# An antibody Fv against a RelE family toxin, mutation by mutation

The starting design is an antibody Fv that sits against a helix and neighbouring strand of its target, a type II toxin-antitoxin system RelE family toxin from Lactobacillales.

Target sequence: MYQLSWFKEAVTEYQKLDGSQKLQIKKGIARITERGMQAGKLLAKKKYDLSMCREIKMRRLGLRIVFKQNNQAIQIIDIVCVGKRSDEAVYEQAAKLLGLLP

Starting design: VH: QVQLVQSGAEVKKPGASVKVSCKASGYTFLKYFMNWMRQAPGQGLEWMGWIVPEFGSATYADKFQGRVTFTLDTSISTAYMELSRLRSDDTAVYYCARETPNDYTFDMYWGQGTLVTVSS VL: DVVMTQSPLSLPVTLGQPASISCRSSQSVPIYYGKNQLHWYLQKPGQSPQLLIYLVSNRASGVPDRFSGSGSGTDFTLKISRVEAEDVGVYYCMQDSSNSITFGQGTKLEIK

Folding the sequences together gives this model.
Amino acid sequence: MYQLSWFKEAVTEYQKLDGSQKLQIKKGIARITERGMQAGKLLAKKKYDLSMCREIKMRRLGLRIVFKQNNQAIQIIDIVCVGKRSDEAVYEQAAKLLGLLP
Amino acid sequence: QVQLVQSGAEVKKPGASVKVSCKASGYTFLKYFMNWMRQAPGQGLEWMGWIVPEFGSATYADKFQGRVTFTLDTSISTAYMELSRLRSDDTAVYYCARETPNDYTFDMYWGQGTLVTVSS
Amino acid sequence: DVVMTQSPLSLPVTLGQPASISCRSSQSVPIYYGKNQLHWYLQKPGQSPQLLIYLVSNRASGVPDRFSGSGSGTDFTLKISRVEAEDVGVYYCMQDSSNSITFGQGTKLEIK
Repeated sequence: MYQLSWFKEAVTEYQKLDGSQKLQIKKGIARITERGMQAGKLLAKKKYDLSMCREIKMRRLGLRIVFKQNNQAIQIIDIVCVGKRSDEAVYEQAAKLLGLLP
Repeated sequence: QVQLVQSGAEVKKPGASVKVSCKASGYTFLKYFMNWMRQAPGQGLEWMGWIVPEFGSATYADKFQGRVTFTLDTSISTAYMELSRLRSDDTAVYYCARETPNDYTFDMYWGQGTLVTVSS
Repeated sequence: DVVMTQSPLSLPVTLGQPASISCRSSQSVPIYYGKNQLHWYLQKPGQSPQLLIYLVSNRASGVPDRFSGSGSGTDFTLKISRVEAEDVGVYYCMQDSSNSITFGQGTKLEIK
């Protein structure tokens, strides 16, 4: 099983969700804990190079979990952002938190 | 009133482990991050990492990755820091501190500190 | 991997005179509410650290107006307009980011 490390902003975003949204995020988090990076798919290449990231997308609810391999430990997965976002908004938030914005 | 009460001073030999507790009161334990810092005698503050009580997940500073473990017992609102394979340069006062970035004051509430002495 | 560098590390000051402490980061400090997430703490002898300034320039509750902060990006400054005996201690800048906190080395302020 993998260990998770949450970005501060991801915890804040999670805390703002309603109960049904939180439940769905927790299910995605459990999948990441079990499967690691294989729990999600690569983010589509867009304006930013997010090739280090994967996402779990919950289309019916518009919810996303963006995560990446931890730089220090192979068994640790970083949770970069969670919440309700359009495709473009999630890419911009991930880029911002990873220091990729110009 | 926010309070963080830490366990008492410890004396350890090199190679041992130490586990410091931090009991929280006066706030919703699950809502806020718990930071761990240390300060060696005559030296500056050093951040060791934080733990998110809602998930029980930790972020460790690079220097401590692999030697430190943060845990919780949410039933008694208590956080723990365990540092393994102690060396003499791990002698320090260890602090827990609750961080509140979401309330825009950025105020940390600090425990009283726990002196850990590592000597032969 | 952010490094916060303070200068000076030792700051002897005559009572009533101004003092200035510099903090420089190795990377641009993240922004929150239009201000860098850069804070200043004072650790008085025998005490836990206490917040003086948050988000570069905002004084924490109860902090006298003789304390002020400024700067942006990678360069930040704490100023004390008139040093009083109660200001003795070690001053730390601290940057706060998504996955880490980093303190400067500290500046020990002493009365000459």

All structures and binding changes here are computational predictions, unconfirmed by measurement. H: and L: mark heavy- and light-chain residues, target residues have no prefix, and numbering is sequential along each chain.

CDR-H2 lies against Trp6, Val11 and Tyr14. Nearby, Lys8 packs against H:Phe33 and H:Trp50 and forms salt bridges with H:Glu99 and L:Asp96. Each trial alters the best design so far, called the parent sequence, and is compared with it.

## Phenylalanine in place of H:Glu54, glutamine in place of H:Asn102

H:Glu54 in CDR-H2 rests on Tyr14, while H:Asn102 in CDR-H3 grazes Thr12 and Gln15. Does this variant outperform the parent sequence? No, it is predicted to bind far worse. No reliable pose emerges, so the contacts cannot show which mutation is responsible.

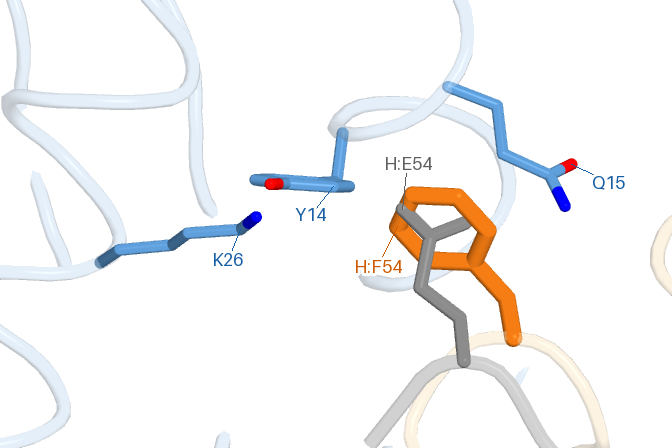
Phenylalanine in place of H:Glu54, with the old side chain gray, the new one orange, and target residues Tyr14, Gln15 and Lys26 blue. Each close-up shows one of several predicted models, with close polar atoms joined by dashes; only those that persist from model to model count as bonds in the text.

## Leucine in place of H:Phe33

H:Phe33 in CDR-H1 touches Lys8 and Val11. Is leucine expected to enhance or reduce affinity? It is expected to enhance it, and joins the parent sequence.

Leucine keeps the Lys8 contact, while H:Val52 now meets Trp6, and H:Glu54 and H:Phe55 reach Lys26. The smaller side chain may let CDR-H2 settle closer.

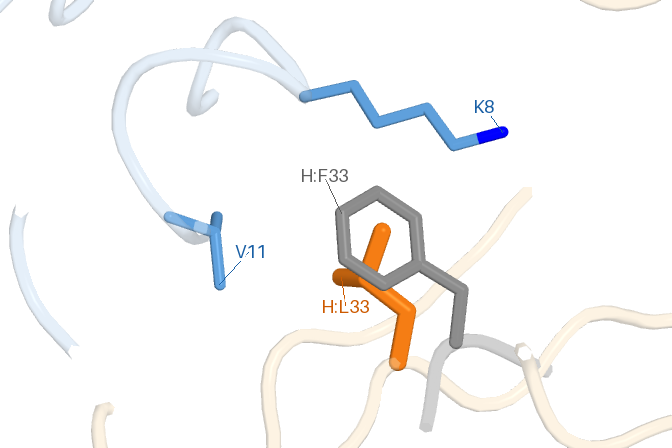
Leucine in place of H:Phe33, beside Lys8 and Val11.

## Valine in place of H:Phe55, phenylalanine in place of L:Asn99

H:Phe55 in CDR-H2 nestles among Trp6, Tyr14, Lys26 and Ile29, and L:Asn99 in CDR-L3 touches Phe7. Does the antibody bind better with these mutations? No, predicted binding is worse.

The Phe7 contact survives, but valine reaches only Trp6 and Tyr14, and H:Glu54 shifts toward Gln15 and Lys22. Valine probably underfills the site, although either mutation could contribute.

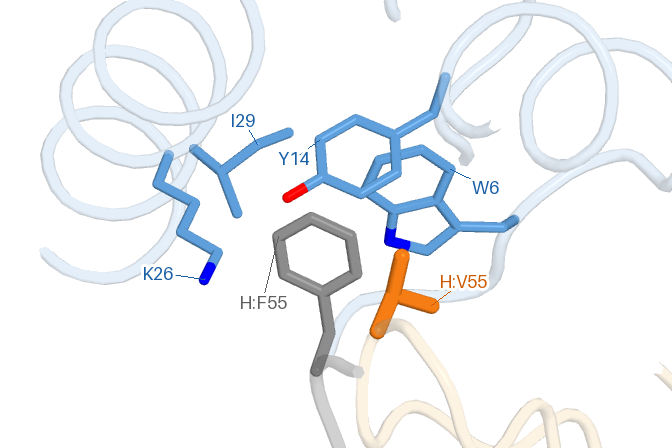
Valine in place of H:Phe55, with Trp6, Tyr14, Lys26 and Ile29.

## Leucine in place of H:Trp50

H:Trp50 in CDR-H2 lies against Lys8. Is binding diminished with leucine? Yes, it is predicted to be.

Leucine makes no lasting target contact, and a new contact between H:Pro101 and Thr12 does not compensate. The broad indole ring likely covers the lysine's hydrocarbon stem in a way leucine cannot.

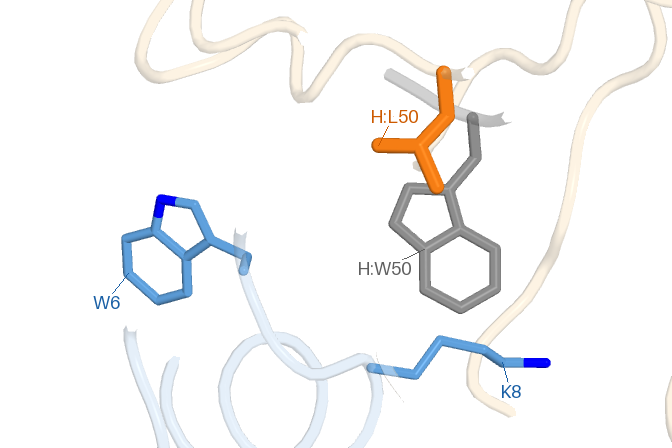
Leucine in place of H:Trp50, with Trp6 and Lys8.

## Isoleucine in place of H:Thr59, glycine in place of L:Ser97

H:Thr59 in CDR-H2 hydrogen-bonds to Ser5, and L:Ser97 in CDR-L3 brushes Lys8. Does the antibody hold on any differently with this pair? Yes, its modelled hold weakens.

Glycine still brushes Lys8, but isoleucine only skims Ser5 and Trp6, and CDR-H2 loses some packing on Trp6 and Lys26. The missing threonine hydroxyl is a plausible cause, though glycine's flexibility may also matter.

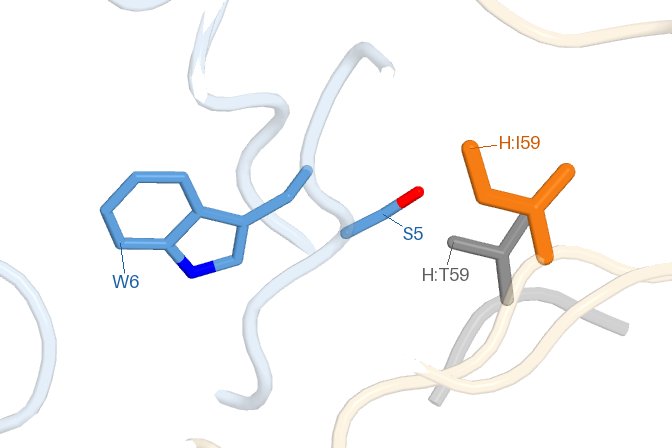
Isoleucine in place of H:Thr59, with Ser5 and Trp6.

## Phenylalanine in place of H:Ser57

H:Ser57 in CDR-H2 sits against Leu4 on the target's strand. How does binding fare with phenylalanine? It is predicted to be severely impaired.

The variant cannot be placed on the target with confidence. A hydrophobic ring might seem a natural partner for leucine, but there may be room here only for something small.

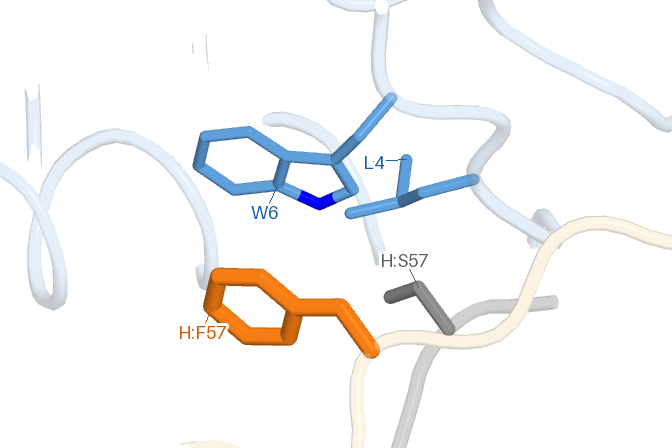
Phenylalanine in place of H:Ser57, with Leu4 and Trp6.

## Aspartate in place of H:Glu54, methionine in place of H:Ser57

H:Glu54 now hydrogen-bonds to Tyr14 and forms a salt bridge with Lys26, while H:Ser57 touches Leu4. Is it fair to say this variant outperforms the parent sequence? No, its computed binding falls far short.

Its pose is uncertain. Aspartate keeps the charge but may lack the reach, and methionine may crowd Leu4. This trial cannot separate the two.

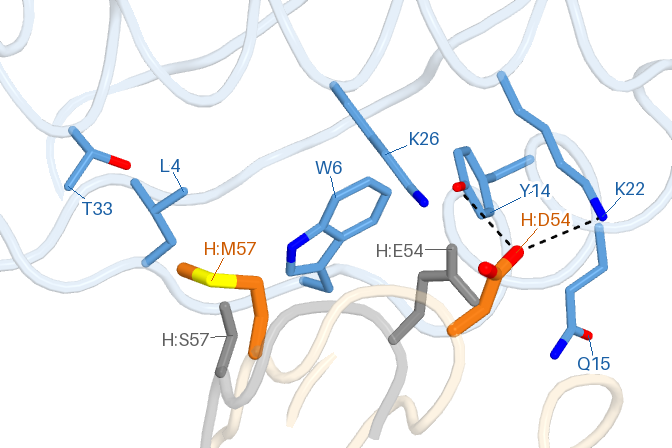
Aspartate in place of H:Glu54 and methionine in place of H:Ser57, with target residues including Leu4, Tyr14 and Lys26.

## Tyrosine in place of H:Thr59

H:Thr59 makes the hydrogen bond to Ser5. Should tyrosine raise or lower affinity? It is expected to lower it.

Tyrosine leans on Ser5 without bonding to it, perhaps because its hydroxyl sits too far out. Together with the isoleucine variant, this suggests that a short polar side chain suits the position.

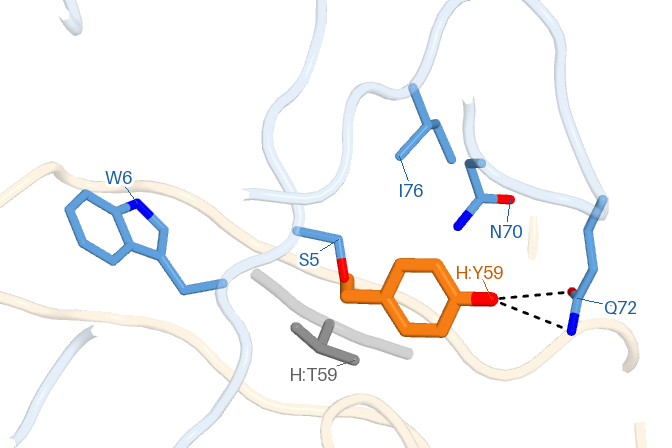
Tyrosine in place of H:Thr59, with Ser5, Trp6, Asn70, Gln72 and Ile76.

## Asparagine in place of H:Phe55, isoleucine in place of H:Thr59

H:Phe55 occupies the patch around Trp6 and Tyr14, and H:Thr59 bonds to Ser5. Does the antibody bind better with both replaced? No, far worse, according to the prediction.

There is no dependable pose to inspect. Putting a polar amide on a greasy patch while removing a hydrogen-bonding group probably compounds the damage.

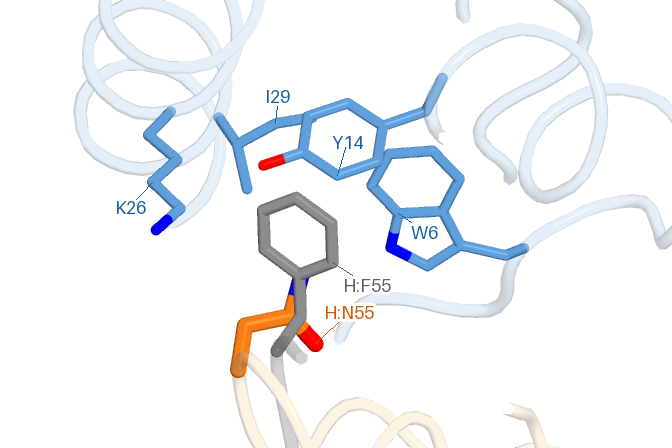
Asparagine in place of H:Phe55, laid onto the parent sequence's pose, with Trp6, Tyr14, Lys26 and Ile29.

## Tryptophan in place of H:Phe55

The H:Phe55 ring contacts Trp6, Tyr14, Lys26 and Ile29. Is binding diminished with a larger aromatic? Yes, predicted binding drops.

Tryptophan touches the same residues, but H:Val52 loses Trp6, and H:Glu54 loses its Tyr14 hydrogen bond and its packing on Lys26. The extra bulk seems to displace its neighbours.

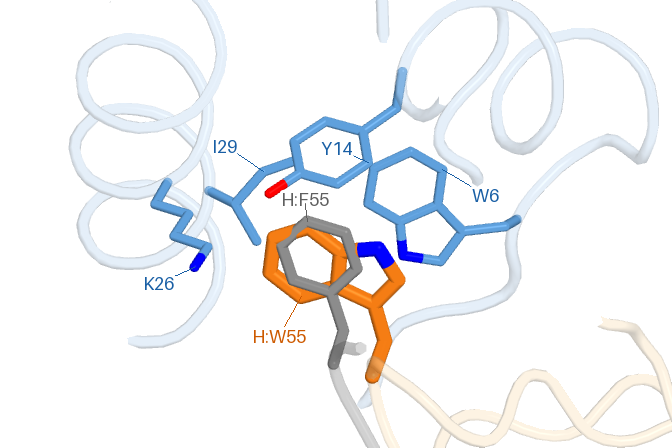
Tryptophan in place of H:Phe55, among Trp6, Tyr14, Lys26 and Ile29.

## Tyrosine in place of H:Leu33, leucine in place of L:Ile31

H:Leu33 packs against Lys8, and L:Ile31 in CDR-L1 just reaches Lys96. Does swapping both change the antibody's hold? Yes, it is predicted to weaken greatly.

Both new residues keep those contacts, so the contacts leave the drop unexplained. An aromatic ring at position 33 is the natural suspect, since phenylalanine also trails leucine, but tyrosine is not tested alone.

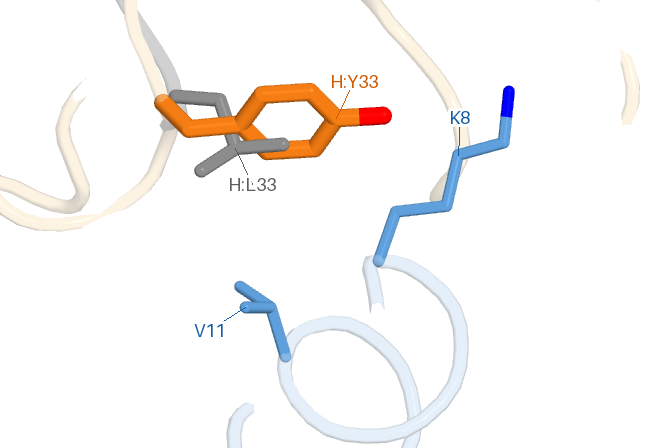
Tyrosine in place of H:Leu33, beside Lys8 and Val11.

## Glycine in place of H:Ala58

H:Ala58 in CDR-H2 lightly touches Leu4 and Ser5. What becomes of binding with glycine? It is predicted to be essentially unchanged, and the parent sequence keeps alanine.

Glycine still grazes Leu4, and framework residue H:Asp62 picks up Gln72. The alanine methyl apparently contributes little.

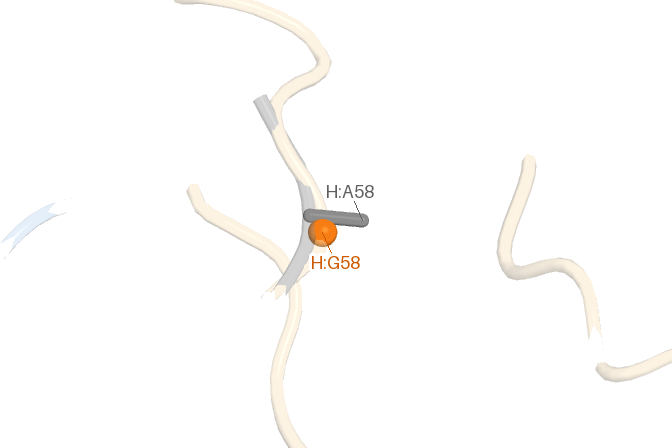
Glycine in place of H:Ala58, with no target residue close enough to draw.

## Serine in place of L:Tyr32, lysine in place of L:Ile101

Neither L:Tyr32 in CDR-L1 nor L:Ile101 in CDR-L3 touches the target consistently. Does this variant outperform the parent sequence? Yes, it is predicted to bind better, and both mutations carry forward.

Serine has no stable target contact, and the new lysine sits near Lys8, where like charges should repel. Elsewhere, H:Lys31 gains a backbone hydrogen bond to Gln15 and H:Asp62 meets Gln72, while H:Glu54 loses packing on Lys26. The benefit may be indirect and cannot be assigned to either mutation.

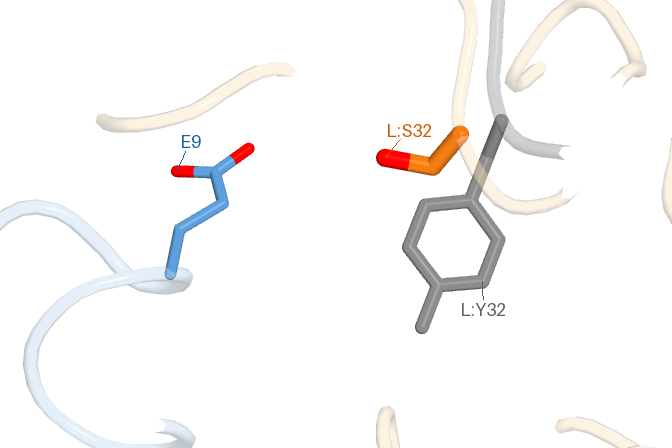
Serine in place of L:Tyr32, near Glu9.

## Serine in place of H:Asn102

H:Asn102 now rests against Thr12. Is serine expected to enhance or reduce affinity? Neither, so asparagine stays.

The shorter serine loses steady touch with the target, suggesting that this packing is worth little.

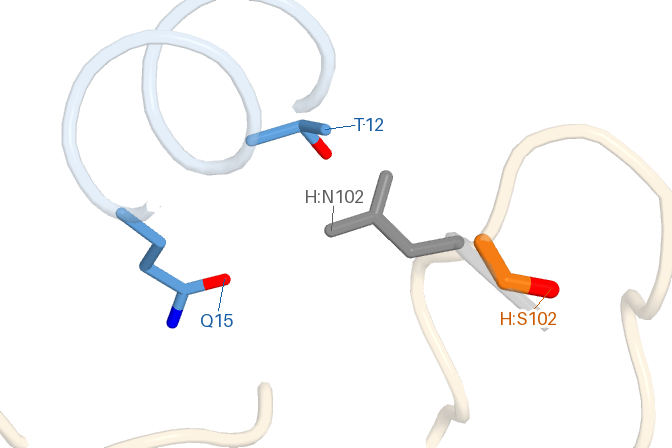
Serine in place of H:Asn102, with Thr12 and Gln15.

## Threonine in place of L:Asn36

L:Asn36 in CDR-L1 has no persistent target contact. Does the antibody bind better with threonine? Yes, predicted binding improves, and the mutation is kept.

Threonine also stays off the target. However, L:Ser32 now hydrogen-bonds to Glu9, L:Tyr33 packs against that glutamate, and H:Asp103 forms a salt bridge with Lys16, while the H:Lys31 bond to Gln15 disappears. The branched side chain may help position CDR-L1 against the helix.

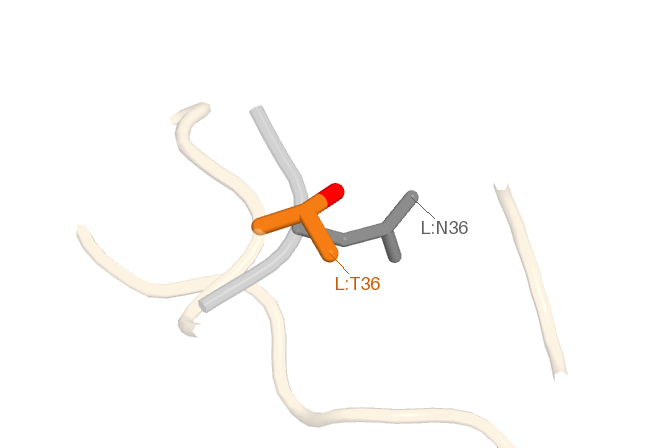
Threonine in place of L:Asn36, with no target residue near enough to show.

## The best design and what the target wants

The top-ranked design has leucine in place of H:Phe33, serine in place of L:Tyr32, threonine in place of L:Asn36 and lysine in place of L:Ile101. It is predicted to bind far better than the start, and its interface is modelled with confidence.

Final design: VH: QVQLVQSGAEVKKPGASVKVSCKASGYTFLKYLMNWMRQAPGQGLEWMGWIVPEFGSATYADKFQGRVTFTLDTSISTAYMELSRLRSDDTAVYYCARETPNDYTFDMYWGQGTLVTVSS VL: DVVMTQSPLSLPVTLGQPASISCRSSQSVPISYGKTQLHWYLQKPGQSPQLLIYLVSNRASGVPDRFSGSGSGTDFTLKISRVEAEDVGVYYCMQDSSNSKTFGQGTKLEIK

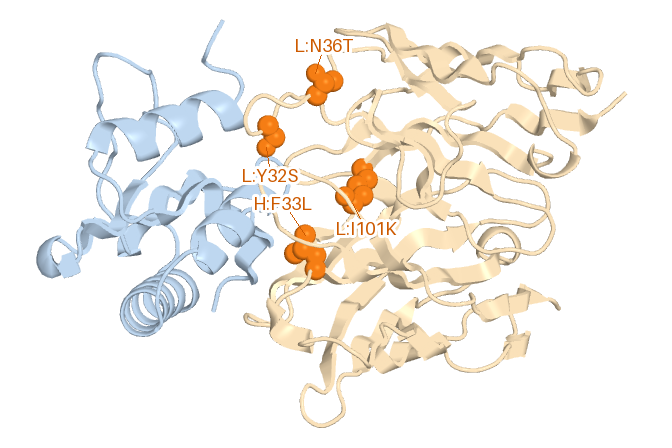
The final complex, with the target pale blue, the antibody pale orange and side chains that differ from the start as orange spheres.

The predictions favor a binder that encloses Lys8. H:Trp50 supplies a broad ring, H:Leu33 a moderately sized aliphatic side chain, and H:Glu99 and L:Asp96 the opposing charges, although those acids are never varied here.

In CDR-H2, they favor a close fit: H:Phe55 on the hydrophobic patch, H:Glu54 reaching Tyr14 and Lys26, small H:Ser57 beside Leu4, and H:Thr59 hydrogen-bonding to Ser5. In the light chain, they favor L:Thr36 and the pairing of L:Ser32 with L:Lys101, with CDR-L1 ultimately engaging Glu9, Thr12 and Glu13.

On the heavy chain, the predictions argue against aromatics at 33, shrinking the ring at 50, going smaller or larger than phenylalanine at 55, adding bulk at 57 and giving up the hydrogen bond at 59. Replacing H:Glu54 also looks risky, though that evidence comes only from paired mutations.